User: The target is an SH3 domain-containing protein from Bacteroidota, possibly just one domain of it.

Target sequence: MVTAKLLGHLIKTDTTSVLKYVCVTASVLNIRTAPKASSARAKERSSIEMGAVLRVYAEKDNWYKISHSMEHWVSGRFTQEVKRATVNTTVLNVRTGPGTHFPKTSSVLKDEEIFVHEESNDWCKIGLDDKWVSKSYLTF

Starting minibinder, 72 residues: KLSPEQMEAIKARLIEIVLADVKVDPQDAVFKVMEEFKAPDDKEDALHLYRFVEKAQRAKRAIERGEPASLQ

Predicted starting complex, target first:
């Protein structure tokens, strides 16, 4: 018999079943009940907006299962793979380009989860827009 | 990757689809034409075609409102 306490822990800590992370590149990405374009839209949530990062739990025929428990499938055609990282310095500057000569626009804090979309030398792009951080301060 | 000639043919087909139904789901339209043309499963091409459908829908909606329209 699985206890409610054990089930709760399994739900909270289930990052070990994640195959990869993907970012939505379509303006609106449909969520379907099976890994094919002819499938019905999922009732619980029917779509996801551009820029959202999704955990992929299973993959079939270039379709990604994005829920560990529900049959929620999205087309991989409208996603781009990203790498998960965490910030390992107290405050990390976010700049408009890959270098210290690009102006600062914001910051991210230690232990924040970020997703790397592109790398340029020692700099990482952390979104679909021009937001860059130094790779030296990231743990993958 | 689609050749330039294939890309133009697919875009012409997408214009036909949008003209028949401006409310078509852009993902469904792209799936349909990629299957029809046996297009390679290339993410850059798929996204480019998706954006093209959105542009065609905006242009057709503008025409339906009596506004000048361009598919540039």
């Amino acid at each position: 018999m699985v206890t409610a306490k054990l089930l709760g822990h399994l739900i909270k800590t289930d990052t070990t079943s994640v195959l990869k992370y993907v970012c939505v590149t379509a303006s609106v990405l449909n969520i379907r009940t099976a890994p094919k374009a002819s499938s019905a839209r999922a009732k619980e949530r029917s779509s996801i907006e551009m820029g959202a990062v999704l955990r992929v739990y299973a993959e079939k025929d270039n379709w990604y299962k994005i829920s560990h428990s529900m049959e929620h499938w999205v087309s991989g055609r409208f996603t781009q793979e990203v790498k998960r990282a965490t910030v390992n310095t107290t405050v990390l500057n976010v700049r408009t380009g890959p270098g210290t000569h690009f102006p600062k626009t914001s910051s991210v804090l230690k232990d924040e989860e970020i997703f790397v979309h592109e790398e340029s030398n020692d700099w990482c792009k952390i979104g679909l827009d021009d937001k860059w951080v130094s790779k030296s301060y990231l743990t993958f | 990757k689609l050749s330039p000639e294939q890309m133009e043919a697919i875009k012409a087909r997408l214009i036909e689809i949008v003209l028949a139904d401006v409310k078509v789901d852009p993902q469904d339209a792209v799936f349909k034409v990629m299957e029809e043309f046996k297009a390679p499963d290339d993410k850059e091409d798929a996204l480019h075609l998706y954006r093209f459908v959105e542009k065609a829908q905006r242009a057709k909606r503008a025409i339906e409102r009596g506004e000048p329209a361009s598919l540039q």

How does this design sit on the target?

Advisor: All structures and binding outcomes here are computed, not measured. The binder uses its second and third helices and nearby loops. On helix 2, its Phe31 lies against target Ala37, Trp63, Ser75, Arg77 and Phe78, and its Gln27 and Val30 also touch Phe78. Binder Asp25, Asp28 and Asp41 form salt bridges with target Arg41, Arg32 and Arg77, respectively.

On helix 3, binder Lys43 meets target Gly76 and Arg77, while binder Leu47, Tyr50, Arg51 and Glu54 line the target stretch from Thr25 to Val28. This design is the first incumbent, meaning the best so far, on which each new design is built and against which it is judged.

User: So if I change lysine 1 to methionine and aspartate 25 to asparagine, does binding go down?

Advisor: Yes, predicted binding drops. Binder Lys1 has no steady target contact, whereas Asp25 hydrogen-bonds to target Asn30 and pairs with target Arg41. Asparagine removes the charge behind that pairing, a possible cause, but the design has no reliable pose and the two edits cannot be separated.

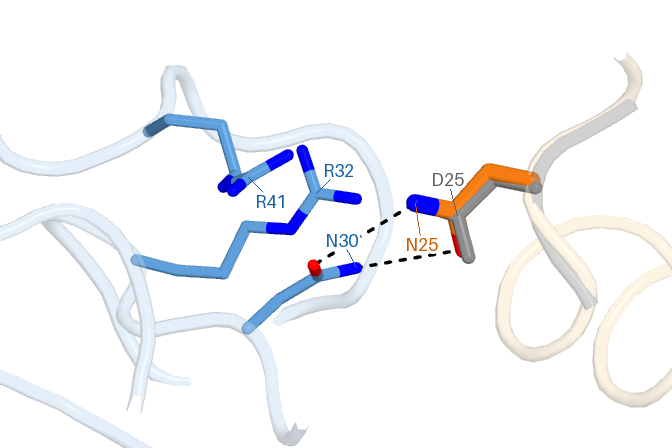
Aspartate 25 to asparagine near target Asn30, Arg32 and Arg41, with the old side chain gray, the new one orange and target residues blue. Here and below, any dashes link polar atoms that lie close in one sampled model; only those that persist from model to model count as bonds in the text.

User: What's the effect of lysine 43 to histidine on binding?

Advisor: Negative, and strongly so in the prediction. Binder Lys43 lies along target Arg77 and hydrogen-bonds to the backbone of target Gly76. The edited binder cannot be placed with confidence, but a shorter, stiffer, mostly neutral histidine plausibly fails to reproduce that reach.

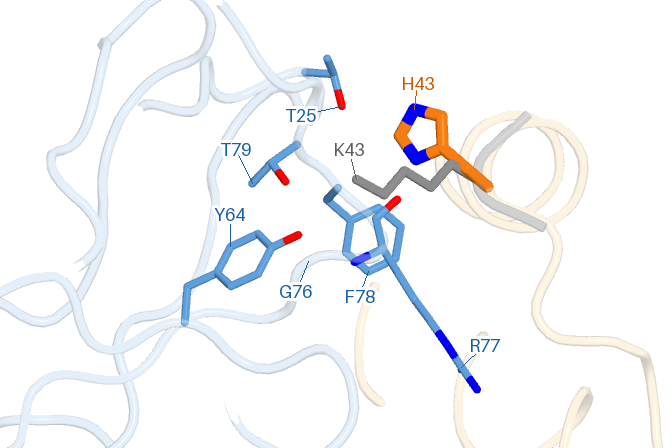
Lysine 43 to histidine, with target Tyr64, Gly76, Arg77 and Phe78.

User: How would valine 30 to leucine plus leucine 47 to lysine change engagement with the target?

Advisor: They greatly weaken predicted engagement. In the incumbent, Val30 rests on target Phe78 and Leu47 on target Thr25. Extra bulk at the first contact or a charge at the second might spoil the fit, though no dependable structure emerges to distinguish them.

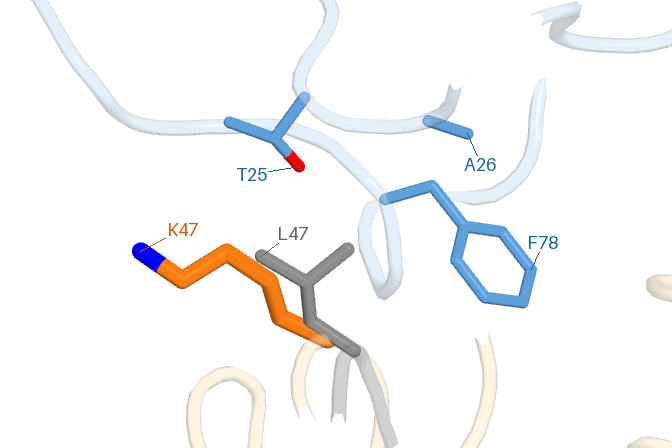
Leucine 47 to lysine, with target Thr25, Ala26 and Phe78.

User: Gain, loss or no change from glutamate 54 to aspartate?

Advisor: A predicted loss. Binder Glu54 hydrogen-bonds to target Ser27. Aspartate keeps the charge but is one carbon shorter, so it may fall short of the serine. That is an inference, since the new pose is uncertain.

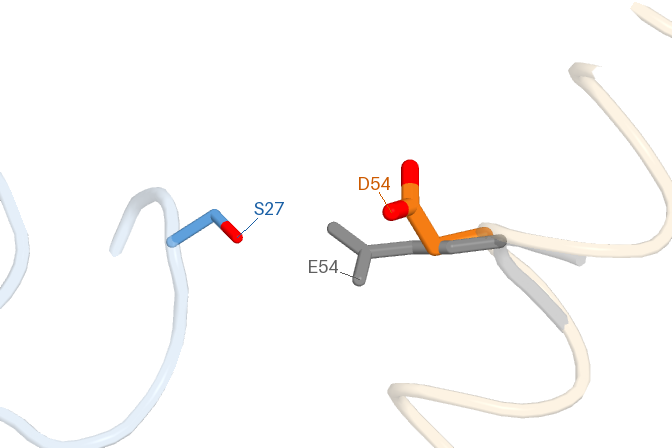
Glutamate 54 to aspartate, with target Ser27.

User: Would phenylalanine 31 to tryptophan hurt how this binder sticks?

Advisor: Yes, it's predicted to hurt. Binder Phe31 sits among target Ala37, Trp63, Ser75, Arg77 and Phe78. Tryptophan's double ring may be too bulky for that patch, although its contacts cannot be read with confidence.

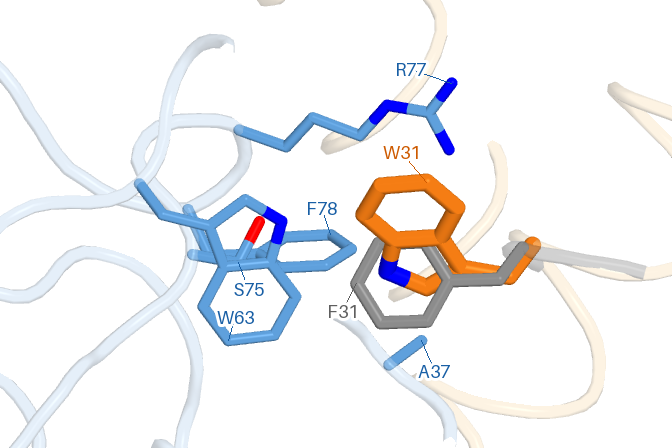
Phenylalanine 31 to tryptophan, with target Ala37, Trp63, Ser75, Arg77 and Phe78.

User: Is binding preserved, improved or reduced following phenylalanine 31 to leucine?

Advisor: Improved, by the prediction. Binder Leu31 keeps the packing on target Trp63, Arg77 and Phe78 but gives up Ala37 and Ser75. Binder Gln27 also loses target Leu29, and binder Met34 and Ala46 come off target Arg77. Lost contacts do not explain a gain, though a smaller, flexible hydrophobic side chain may settle more comfortably here. The Leu31 design becomes the incumbent.

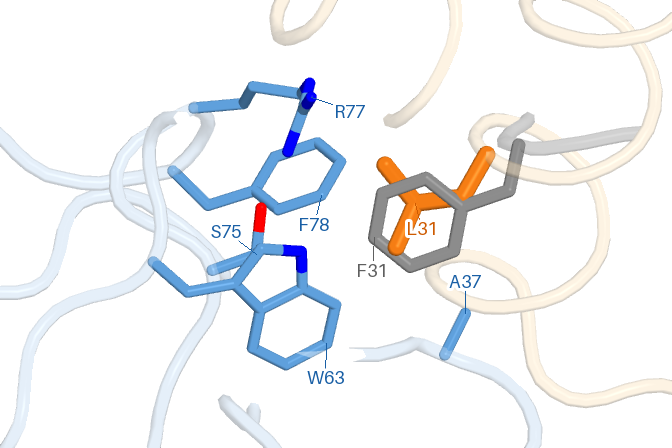
Phenylalanine 31 to leucine, with target Ala37, Trp63, Ser75, Arg77 and Phe78.

User: So if I introduce glutamate 54 to aspartate with Leu31 in place, does binding go down?

Advisor: Yes, it is predicted to drop here too, again without a trustworthy pose. The same result on both backgrounds supports the idea that binder Glu54 needs its length to reach target Ser27.

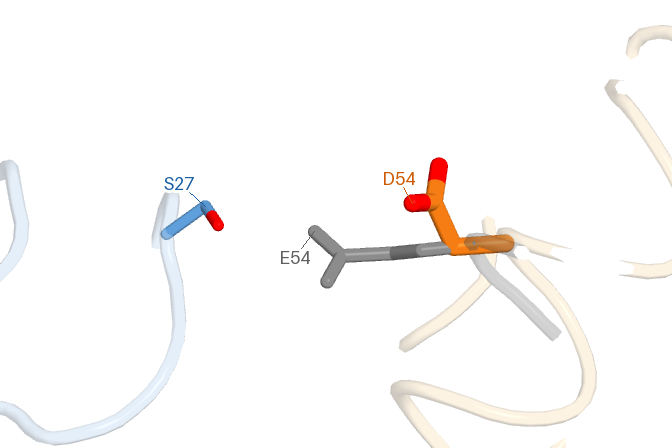
Glutamate 54 to aspartate, beside target Ser27.

User: What's the effect of valine 30 to methionine with aspartate 41 to tyrosine?

Advisor: Negative, by a large predicted margin. Tyrosine cannot replace the salt bridge from binder Asp41 to target Arg77, and methionine puts a longer chain where binder Val30 meets target Phe78. Either could be responsible, and how this design would sit is unresolved.

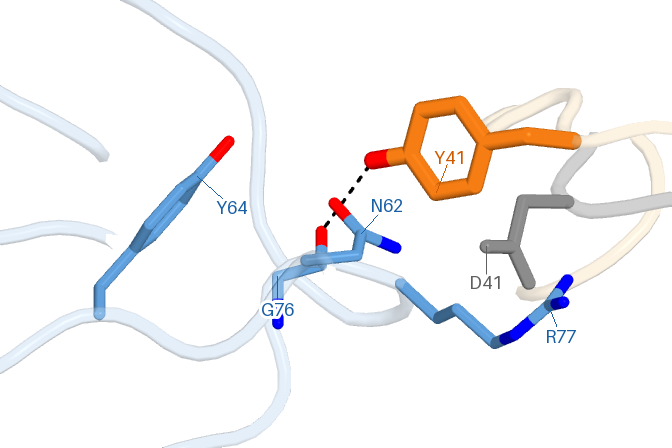
Aspartate 41 to tyrosine, with target Asn62, Tyr64, Gly76 and Arg77.

User: How would leucine 31 to alanine change the binder's engagement?

Advisor: It weakens modelled engagement. Where binder Leu31 fits against target Trp63, Arg77 and Phe78, alanine only grazes Arg77. Binder Met34 and Ala46 regain contact with that arginine, but binder Lys43 loses the hydrogen bond it makes to target Tyr64 in the incumbent. A methyl group seems too small to cover the aromatic patch.

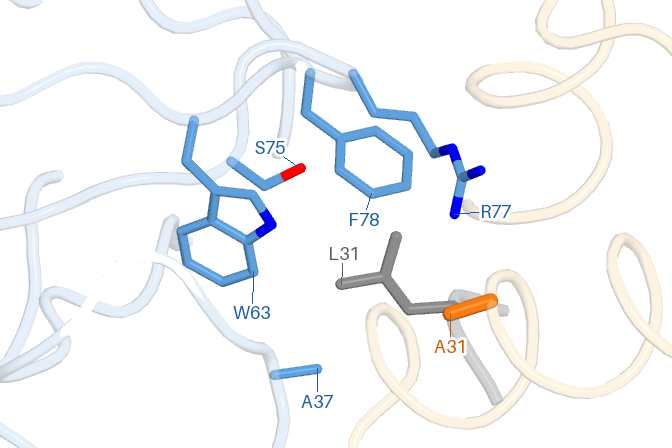
Leucine 31 to alanine, with target Trp63, Arg77 and Phe78.

User: Gain, loss or no change from leucine 31 to threonine?

Advisor: A computed loss. Binder Thr31 just brushes target Ala37, Arg77 and Phe78, and leucine's contact with Trp63 is gone. Binder Gln27 gains a hydrogen bond to target Asn30, and binder Met34 touches target Arg77, but these apparently cannot compensate for a short, polar side chain on a largely hydrophobic surface.

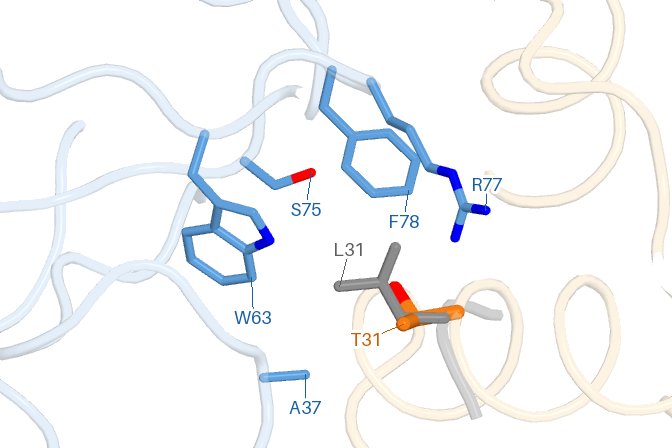
Leucine 31 to threonine, with target Ala37, Trp63, Arg77 and Phe78.

User: Would aspartate 25 to serine hurt how the binder sticks?

Advisor: No, the prediction shows no real effect. Binder Ser25 keeps aspartate's hydrogen bond to target Asn30. Binder Gln27 gains one to that same residue, while binder Arg51 loses one to target Ser27. In this incumbent Asp25 already lacks its salt bridge to target Arg41, which may be why the charge is dispensable. With no gain, the incumbent keeps Asp25.

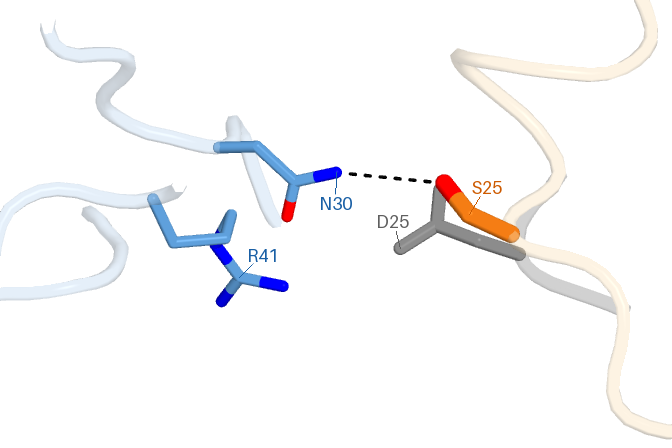
Aspartate 25 to serine, with target Asn30 and Arg41.

User: Is binding preserved, improved or reduced following lysine 43 to tyrosine and tyrosine 50 to arginine?

Advisor: Sharply reduced in the prediction, with no reliable placement. Binder Lys43 hydrogen-bonds to target Tyr64 and the Gly76 backbone. Binder Tyr50 lies against target Ala26 and Phe78 while bonding to the backbone of Ser27 and Val28. One edit removes a flexible amine and the other a ring that holds a hydroxyl in place, so either or both could account for the loss.

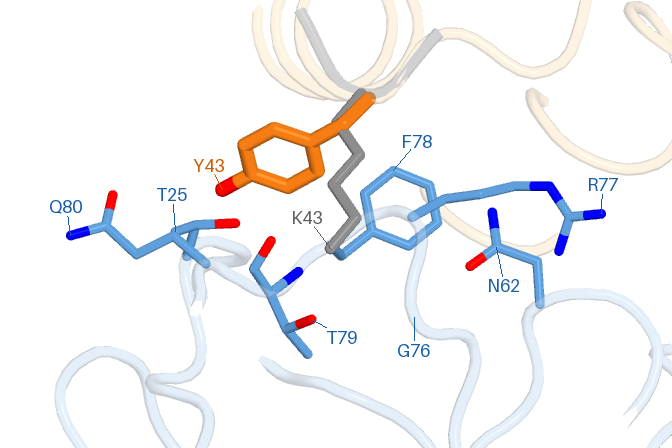
Lysine 43 to tyrosine, overlaid on the incumbent's pose, with target Asn62, Gly76, Arg77 and Phe78.

User: So if I change glutamate 54 to serine, does binding go down?

Advisor: Yes, expected binding drops steeply. The new contacts are uncertain, but serine has neither the length nor the carboxylate that binder Glu54 presents to target Ser27. Taken with the aspartate results, this suggests that reach matters and that charge may contribute too.

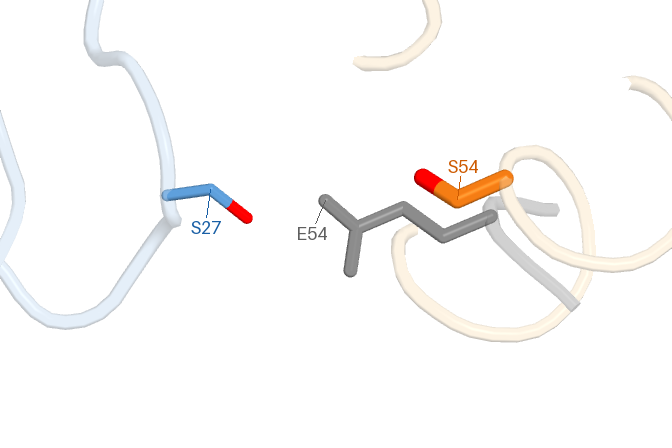
Glutamate 54 to serine, with target Ser27.

User: What's the effect of phenylalanine 37 to tyrosine plus isoleucine 63 to alanine?

Advisor: Positive, as predicted. Binder position 37 is on helix 2 and position 63 on helix 3, and neither touches the target steadily before or after, so contacts do not explain the gain. An effect on the binder's own helix packing is conceivable, but neither edit can be credited alone. Both join Leu31 in the new incumbent.

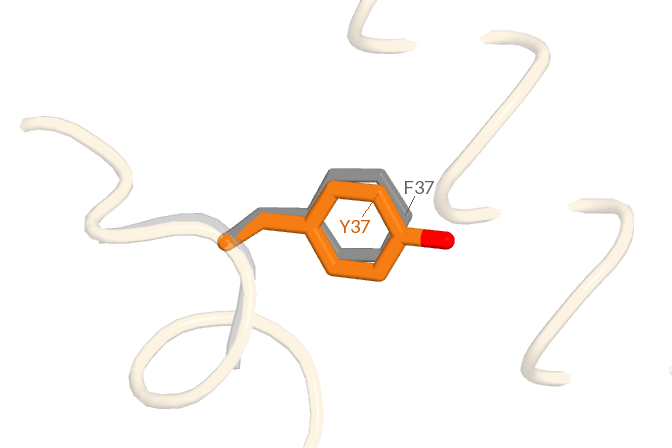
Phenylalanine 37 to tyrosine, with no target residue close enough to draw.

User: How would glutamine 27 to tyrosine with leucine 31 to asparagine change engagement?

Advisor: They weaken computed engagement severely, leaving the pose in doubt. In the incumbent, Gln27 bonds to the backbone of target Asn30 and touches Asn30 and Phe78, while Leu31 covers target Ala37, Trp63, Arg77 and Phe78. Tyrosine may crowd the first site and polar asparagine may suit the second poorly, but their shares are unknown.

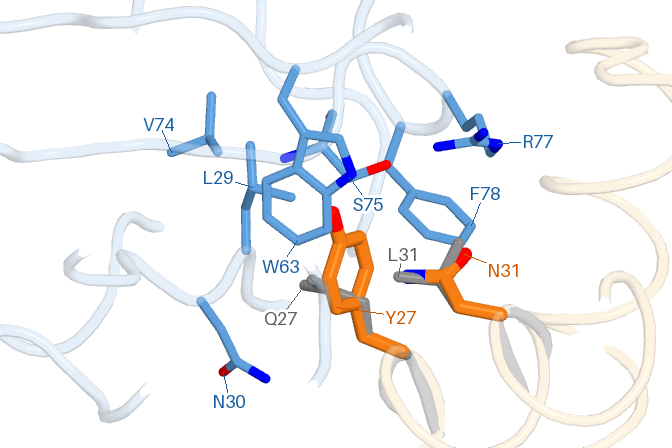
Glutamine 27 to tyrosine and leucine 31 to asparagine, overlaid on the incumbent's pose, with target Asn30, Trp63, Arg77 and Phe78.

User: Gain, loss or no change from glutamine 27 to glutamate?

Advisor: A large predicted gain. Binder Glu27 keeps glutamine's bond to the backbone of target Asn30 and its packing against Asn30 and Phe78. It adds a hydrogen bond to the Asn30 side chain and a salt bridge with target Arg32. Nearly the same shape now carries a complementary charge, which probably explains the benefit. Glu27 is carried into the new incumbent.

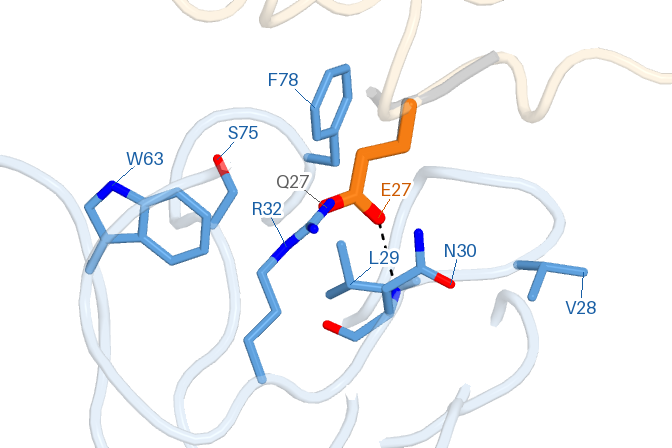
Glutamine 27 to glutamate, with target Asn30, Arg32 and Phe78.

User: Would aspartate 41 to asparagine hurt how this binder sticks?

Advisor: Yes, it's expected to hurt. This binder loop residue trades its salt bridge with target Arg77 for a hydrogen bond and packing with target Asn62, and binder Lys43 loses its bond to target Tyr64. Since the size hardly changes, the missing negative charge is the likely cause.

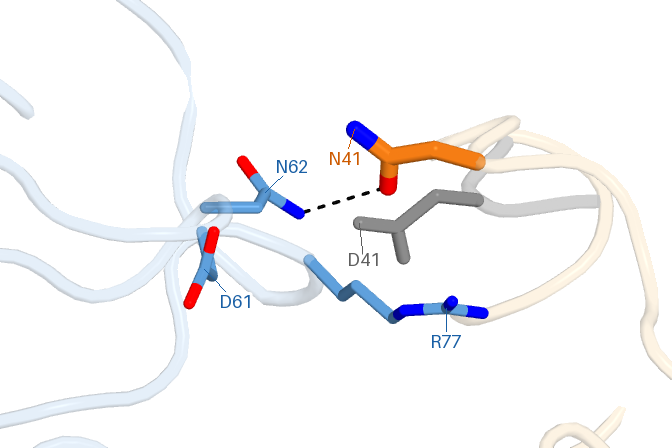
Aspartate 41 to asparagine, with target Asp61, Asn62 and Arg77.

User: Is binding preserved, improved or reduced following leucine 31 to tryptophan?

Advisor: Greatly reduced, according to the prediction. Binder Trp31 still meets target Ala37, Trp63 and Arg77 but loses Phe78. Binder Met34 gains contact with target Arg77, while binder Lys43 loses its bond to target Tyr64. The large ring seems to fit awkwardly and shift nearby contacts, consistent with the earlier tryptophan design.

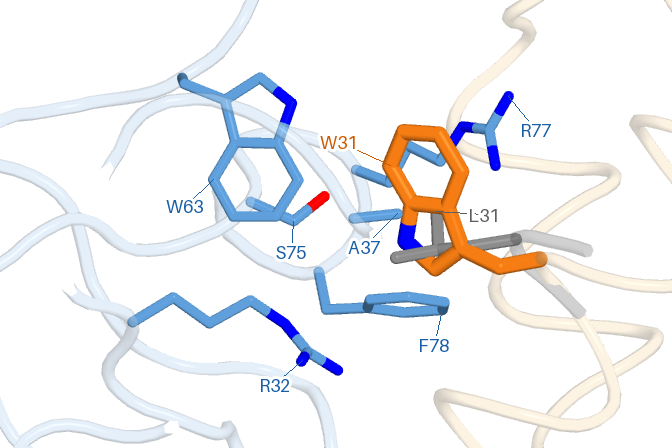
Leucine 31 to tryptophan, with target Ala37, Trp63, Arg77 and Phe78.

User: Which design comes out best overall?

Advisor: The one combining glutamine 27 to glutamate, phenylalanine 31 to leucine, phenylalanine 37 to tyrosine and isoleucine 63 to alanine. Its predicted binding is far better than the starting design's, and its interface is modelled with confidence.

Final sequence: KLSPEQMEAIKARLIEIVLADVKVDPEDAVLKVMEEYKAPDDKEDALHLYRFVEKAQRAKRAAERGEPASLQ

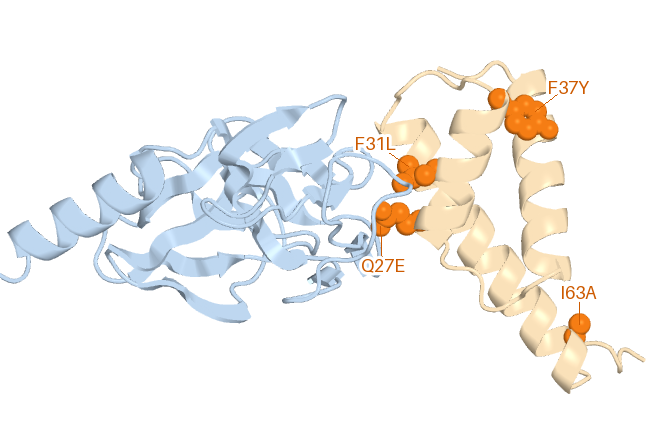
The final complex, with the target pale blue, the binder pale orange and side chains that differ from the start as orange spheres.

User: What does this target want from a binder?

Advisor: The predictions favor a modest hydrophobic center bordered by acidic residues. At binder position 31, leucine suits the patch around target Trp63 and Phe78 best among the residues tried. Glutamate at binder position 27 and aspartate at 41 pair with target Arg32 and Arg77, and each outperforms its neutral amide. Binder position 54 favors glutamate, probably for its reach to target Ser27, and position 43 favors lysine beside target Tyr64 and Arg77. Binder position 25 accepts aspartate or serine as a partner for target Asn30.

The best design also keeps binder Asp28 paired with target Arg32 and Arg41, binder Val30, Ala46 and Tyr50 against target Phe78, and binder Leu47 and Arg51 at target Thr25. None is edited alone, so their individual importance is less certain. Binder Tyr37 and Ala63 are supported only as a pair.

The predictions argue against tryptophan or small or polar residues at binder position 31, shorter side chains at 54, a ring in place of Lys43, and removing the negative charge at 27 or 41.